# Mutating a minibinder against an Amycolatopsis DUF2188 protein

The target is a DUF2188 domain-containing protein from Amycolatopsis.

Target sequence: MAEGDVHTYYEDGLWKNRVEGGRRASNTSPRRVDAVLAGRQIARKRRVGHFVHTPEGEVETERDFRPRRTER

Starting binder: DEEIVDEIDDEDIEEMRQIFRLALTQGISGAAAVQALLVHFRGNRAAQRLLRRLLRRIRAAGGKLSIRQNMAIYDEVAAEWRREQRAAQ

Folding the sequences together gives this model.
């Protein structure tokens, strides 16, 4: 888990996106697909990781947009 | 300024597949789901080409498609795309 990573999770009947290190959801949606798309776009633009959680809280999928750390 | 991207890899294809399926399970039509993906991937020309092909096929199938029917069309389009990529290397 790294500073700036985006998490899409379920809370209080809504799907939410939160940036790691932030205290509040940056956006919310009643539909999971909308929140996932929004979170993915944030992570891609910021070039950070994106974690999608199950309603139970476990990480279900992840995608990393960080630049390669080693390149020859 | 966002970089224009003109390639998709297997991770992109799987990502689009998962989001497409997720939209369908939430009651979104196949056409509407592809339209949402087109907006999301608007900076990726390769994704645009794949998604527009998918949209045409879904619309040509007409009527109301089940999730399984929509996913079969997606898988057909993705397989064609992968075959085309292999032929172009």
């Amino acid at each position: 888990m790294a500073e700036g990573d985006v998490h899409t999770y379920y809370e209080d009947g809504l799907w939410k996106n939160r940036v790691e290190g932030g205290r509040r959801a940056s956006n919310t949606s009643p539909r999971r697909v909308d929140a996932v798309l929004a979170g993915r776009q944030i992570a891609r633009k910021r070039r950070v990781g994106h974690f999608v959680h199950t309603p139970e809280g476990e990480v279900e999928t992840e995608r990393d947009f960080r630049p390669r750390r080693t390149e020859r | 300024d966002e970089e224009i991207v003109d390639e998709i890899d297997d991770e992109d294809i799987e990502e689009m597949r998962q989001i497409f399926r997720l939209a369908l399970t939430q009651g979104i039509s196949g056409a509407a789901a592809v339209q949402a993906l087109l907006v999301h991937f608007r900076g990726n020309r390769a994704a645009q080409r794949l998604l527009r092909r998918l949209l045409r096929r879904i619309r040509a199938a007409g009527g109301k498609l089940s999730i399984r029917q929509n996913m079969a069309i997606y898988d057909e389009v993705a397989a064609e795309w992968r075959r085309e990529q292999r032929a172009a290397q």

Every structure and binding effect described here comes from computational prediction, not from measurement.

## Trial 1: I19V

In the binder's first helix, I19 rests against the target's L37. According to the prediction, the I19V variant binds worse than the starting design, which remains the reference. No reliable bound structure emerges. Valine is one carbon shorter and less at home in a helix, so it may fill this hydrophobic contact less well.

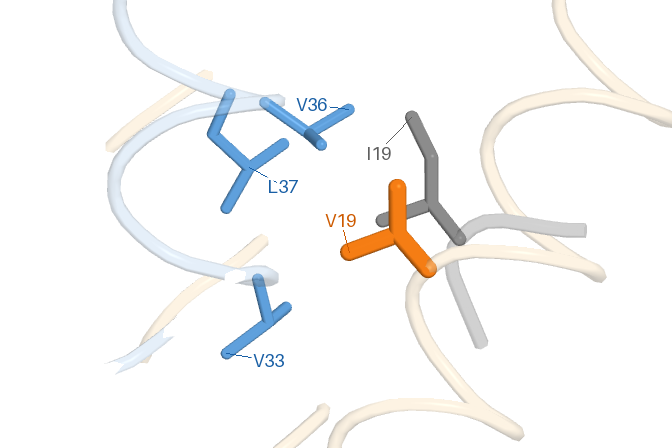
I19V beside target V33, V36 and L37, with the old side chain gray, the new one orange and the target's residues blue. Here and below, any dashes link polar atoms that lie close in one sampled model; the text follows the consensus of the predictions, so the two can differ.

## Trial 2: G43N

G43, in a binder loop, makes no lasting contact with the target. G43N is a probable improvement and becomes the reference. The asparagine finds no consistent partner either, although binder E11 now packs against target R63. Replacing a flexible glycine might steady the loop, but the contacts offer no clear explanation.

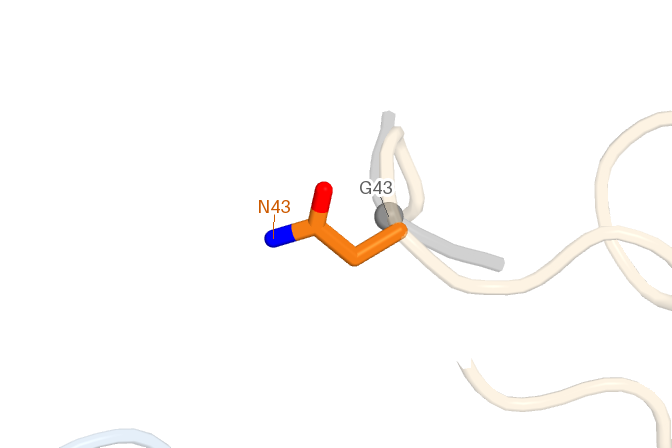
G43N, with no target residue near enough to draw.

## Trial 3: I28Q

The binder's loop residue I28 leans on target R31. According to the structural model, I28Q sharply decreases binding, so the reference stays. The variant cannot be placed with confidence. Arginine has a greasy stem beneath its charged tip, and isoleucine probably covers it better than polar glutamine can.

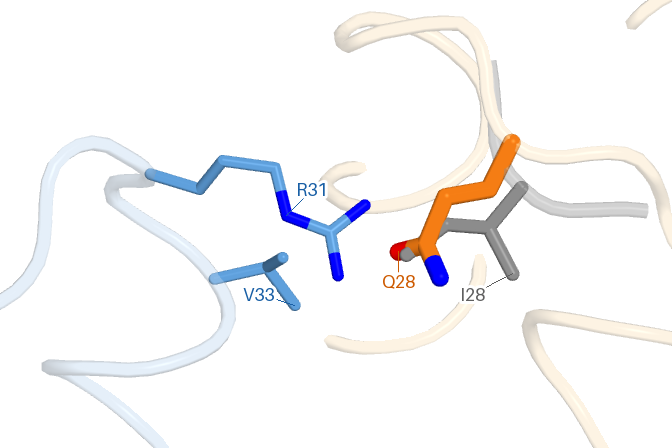
I28Q near target R31 and V33.

## Trial 4: D12E

D12, in the binder's first helix, forms a salt bridge with target R63. Predicted binding by the D12E variant falls far behind the reference, and its position on the target becomes uncertain. The charge is unchanged, which suggests that glutamate's extra carbon puts it in the wrong place.

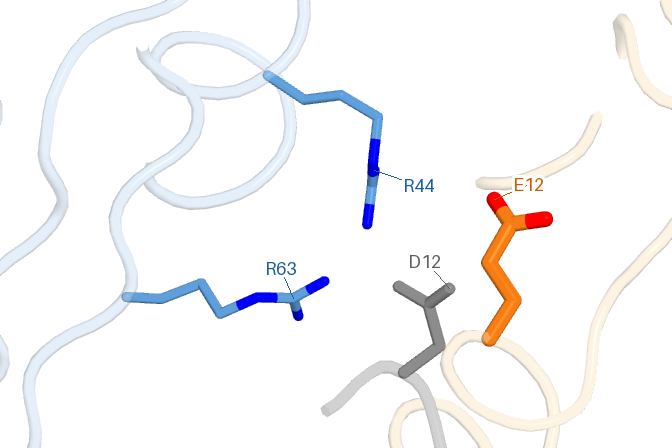
D12E with target R44 and R63.

## Trial 5: Q26R

Binder Q26, also in the first helix, packs against target R32 and V33 and hydrogen bonds to the backbone of both. The Q26R variant is predicted to bind far worse than the reference, with no dependable binding mode. Arginine cannot accept hydrogen bonds as glutamine's amide does, and it would bring positive charge close to target R31 and R32.

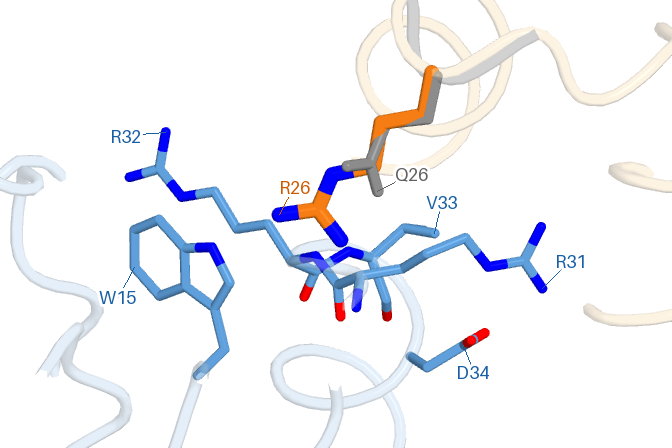
Q26R, laid onto the earlier design's pose, among target W15, R31, R32, V33 and D34.

## Trial 6: D9E

D9 sits in a binder loop and only grazes target R63. D9E is a probable impairment and is dropped. The glutamate holds no regular contact with the target, though losing so faint a touch hardly explains the result.

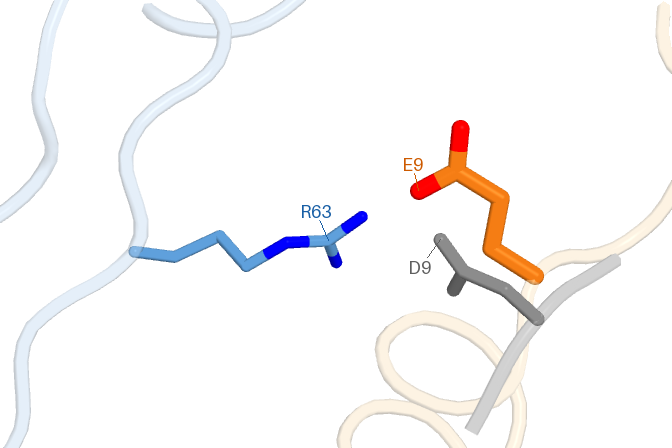
D9E near target R63.

## Trial 7: Q18R

Q18, on the binder's first helix, just brushes T61 in a target strand. In the structural model, Q18R greatly increases binding, and it joins the reference.

The arginine itself still only skims T61. Elsewhere, binder E15 gains packing on target R63, while binder H40 hydrogen bonds to target R40 and binder F41 packs against it. E15 and H40 both lose their bonds to target R44. The benefit may come from this resettling of the interface.

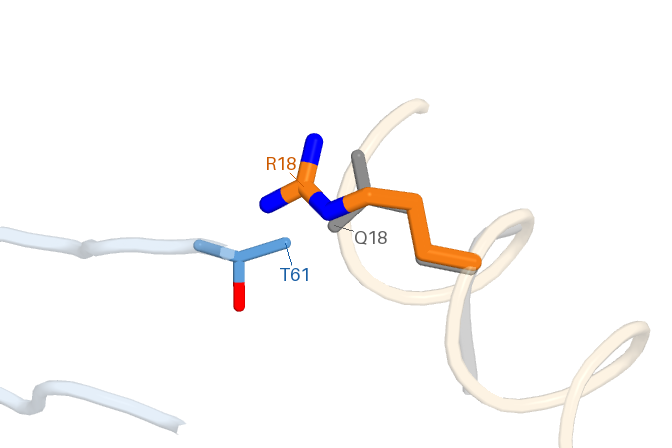
Q18R next to target T61.

## Trial 8: H40N

H40, in the binder's second helix, packs against target L37, R40 and Q41 and hydrogen bonds to that arginine. Computed binding by the H40N variant surpasses that of the reference, so the mutation is kept.

Asparagine still touches L37, now hydrogen bonds to its backbone, and bonds to target R40 through both its own backbone and its side chain. The compact amide seems well matched to these partners. Binder I19 also reaches target V36 and binder N43 bonds to target R44, although binder R42 ends up near the like-charged target K45.

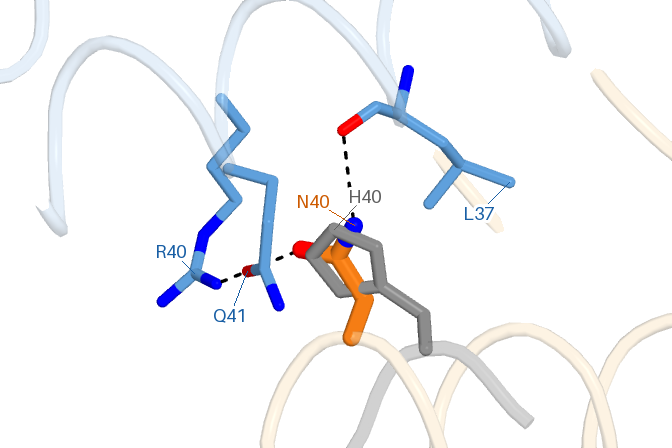
H40N against target L37, R40 and Q41.

## Trial 9: N40D

N40D swaps the binder amide that bonds to target L37 and R40 for a carboxylate. The prediction has this variant binding worse than the reference, so asparagine stays. Aspartate packs on L37 and forms a salt bridge with R40, but the bond to the L37 backbone disappears. Its side chain cannot donate a hydrogen bond, and the added charge apparently fails to compensate.

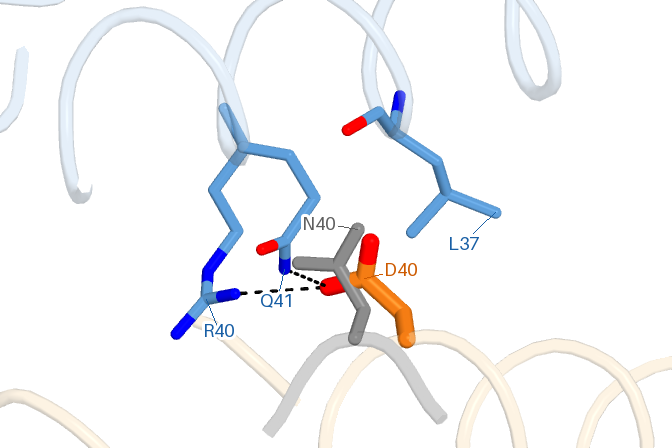
N40D with target L37, R40 and Q41.

## Trial 10: A23E

A23, in the binder's first helix, lightly touches target V33. A23E is probably a severe impairment and is set aside. No convincing complex is predicted. Glutamate likely presses both bulk and charge into a tight spot beside a hydrophobic residue.

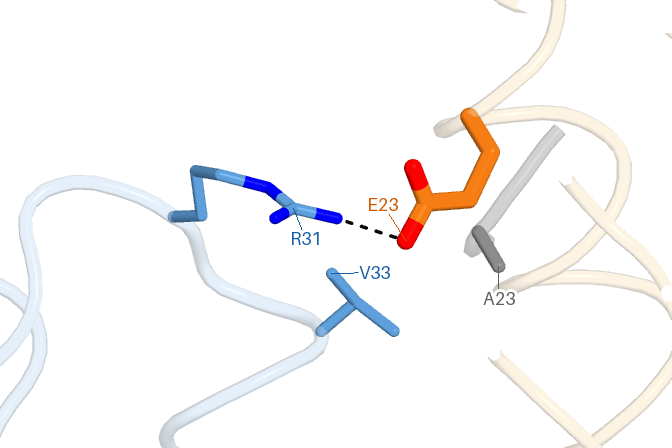
A23E near target R31 and V33.

## Trial 11: E15W

From the binder's first helix, E15 packs against target R40 and R63 and forms salt bridges with both. According to the structural model, E15W greatly weakens binding, leaving the reference in place. Tryptophan lies against target V36, L37 and R40, but that packing seems a poor trade for a charge that ties a target helix and strand to the binder.

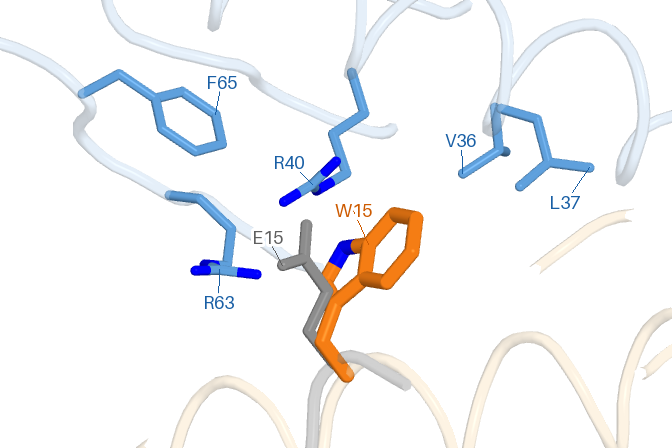
E15W among target V36, L37, R40, R63 and F65.

## Trial 12: A23I

A23I puts a branched hydrophobic side chain where the binder's alanine grazes target V33. Predicted binding trails the reference by a wide margin.

Isoleucine does pack on V33, as does binder Q26. However, Q26 loses its packing and backbone hydrogen bond with target R32, and binder I19 loses target V36. Together with A23E, this suggests that extra bulk here disturbs the neighbors, whatever its polarity.

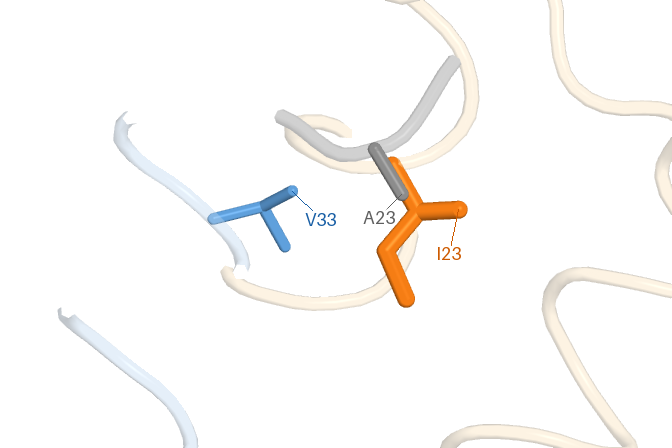
A23I beside target V33.

## Trial 13: R18E

In the current reference, binder R18 packs against target T61. The charge-reversed R18E variant is predicted to bind far worse, so arginine remains.

Glutamate keeps no stable target contact. Binder N40 and F41 gain contacts with target R44, but binder E2, E11 and Q26 lose interactions with target R44, R63 and R31, respectively. Arginine's reach may matter, or its charge near target E62, though no salt bridge is seen there.

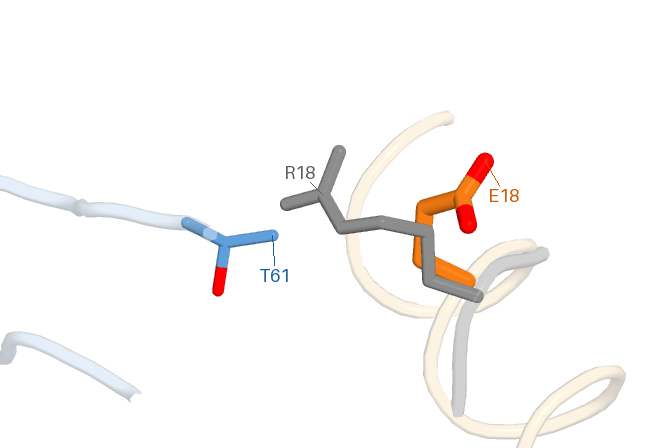
R18E near target T61.

## Trial 14: E3V

E3, near the binder's N-terminus, forms a salt bridge with target R47. E3V is a probable wash, and the reference keeps its glutamate. Valine makes only glancing contact with R47, so this pairing between loops seems to contribute little.

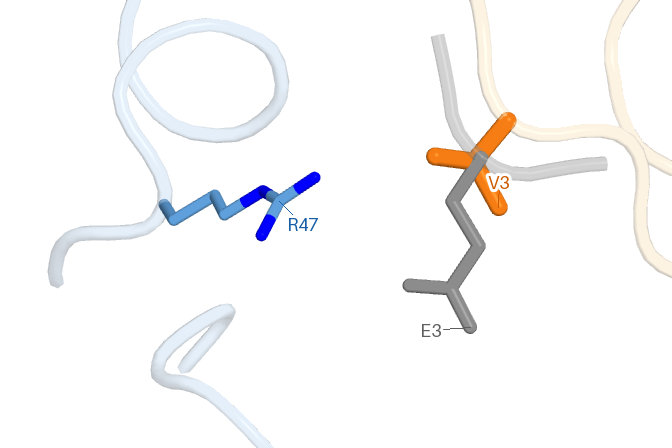
E3V next to target R47.

## Trial 15: N40W

N40W places a large aromatic ring where the binder's asparagine hydrogen bonds to target L37 and R40. The model predicts a steep decrease in binding, so the mutation is discarded. The variant has no trustworthy pose. Tryptophan is probably too bulky here, and it cannot reproduce the amide's bonds.

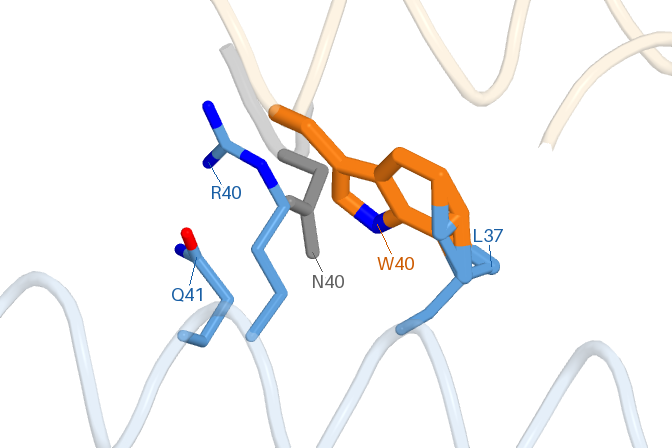
N40W with target L37, R40 and Q41.

## Trial 16: E15D

E15D shortens the binder side chain that bridges target R40 and R63. Computed binding falls far short of the reference.

Both salt bridges survive, but the packing on R63 goes. Binder N40 loses a hydrogen bond to target R40, binder F41 stops packing there, and binder E2 loses its salt bridge with target R44. Alongside E15W, this implies that the position needs glutamate's length as well as its charge.

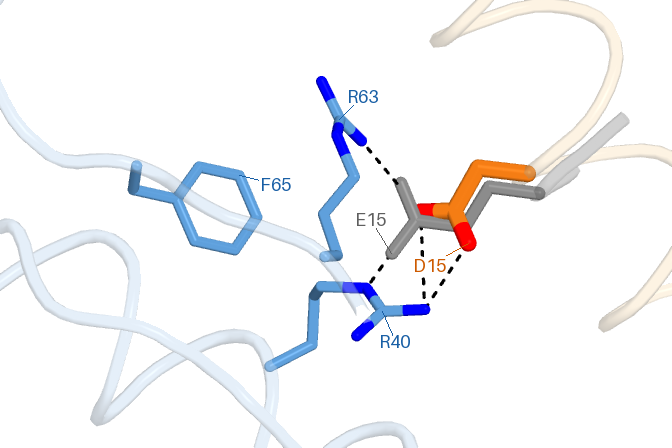
E15D near target R40, R63 and F65.

## Trial 17: N43R

In the reference, the binder's loop residue N43 packs against target R44 and hydrogen bonds to it. According to the prediction, the N43R variant binds about as well as the reference, which is retained. Arginine keeps the packing without the hydrogen bond, while binder R42 moves clear of target K45. These changes may offset each other, or both may matter little.

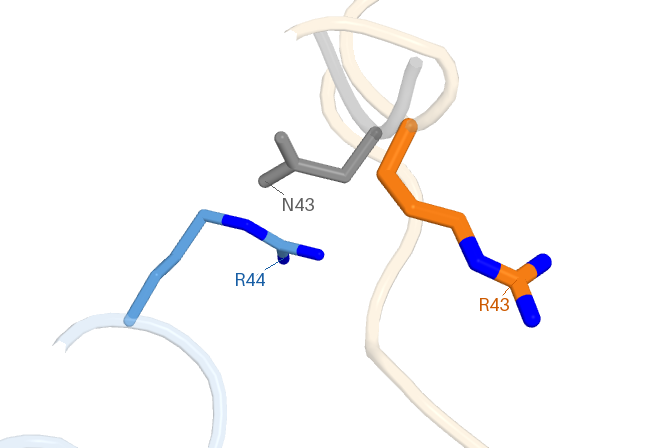
N43R beside target R44.

## What this target wants

The best design carries Q18R, H40N and G43N, and is predicted to bind far better than the start, with a confidently modelled interface.

Final binder: DEEIVDEIDDEDIEEMRRIFRLALTQGISGAAAVQALLVNFRNNRAAQRLLRRLLRRIRAAGGKLSIRQNMAIYDEVAAEWRREQRAAQ

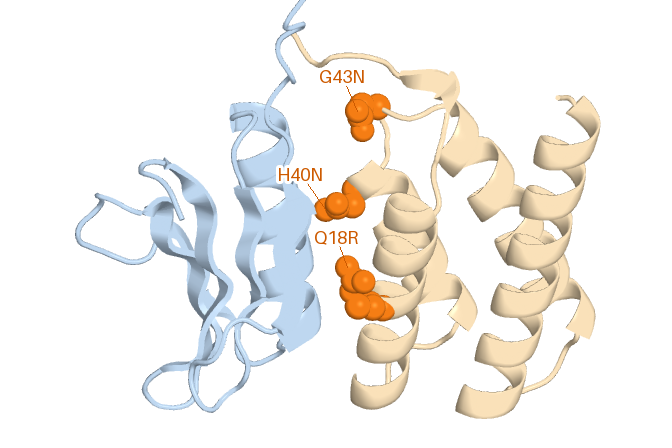
The final complex, with the target pale blue, the binder pale orange and the side chains that differ from the start as orange spheres.

The predictions favor precisely sized acids facing the target's arginines: binder E15 between target R40 and R63, and binder D12 at R63, alongside E11. Around target R31, R32, V33, V36 and L37, they favor hydrophobic packing from binder I19 and I28, with the untested L22 between them. Binder Q26 supplies an amide for the target's backbone, and position 23 does best as a small alanine.

Of the residues tried, the predictions prefer arginine at binder position 18, beside target T61, and asparagine at 40, where it bonds to target L37 and R40. Binder positions 3 and 43 look more forgiving, although asparagine is preferred over glycine at 43.

The changes to avoid are extra bulk at binder positions 23 and 40, arginine at 26, a smaller side chain at 19, a polar one at 28, and swaps between aspartate and glutamate at 9, 12 or 15. Even on this arginine-rich surface, adding negative charge is no shortcut: new acids at 18, 23 and 40 all lower predicted binding.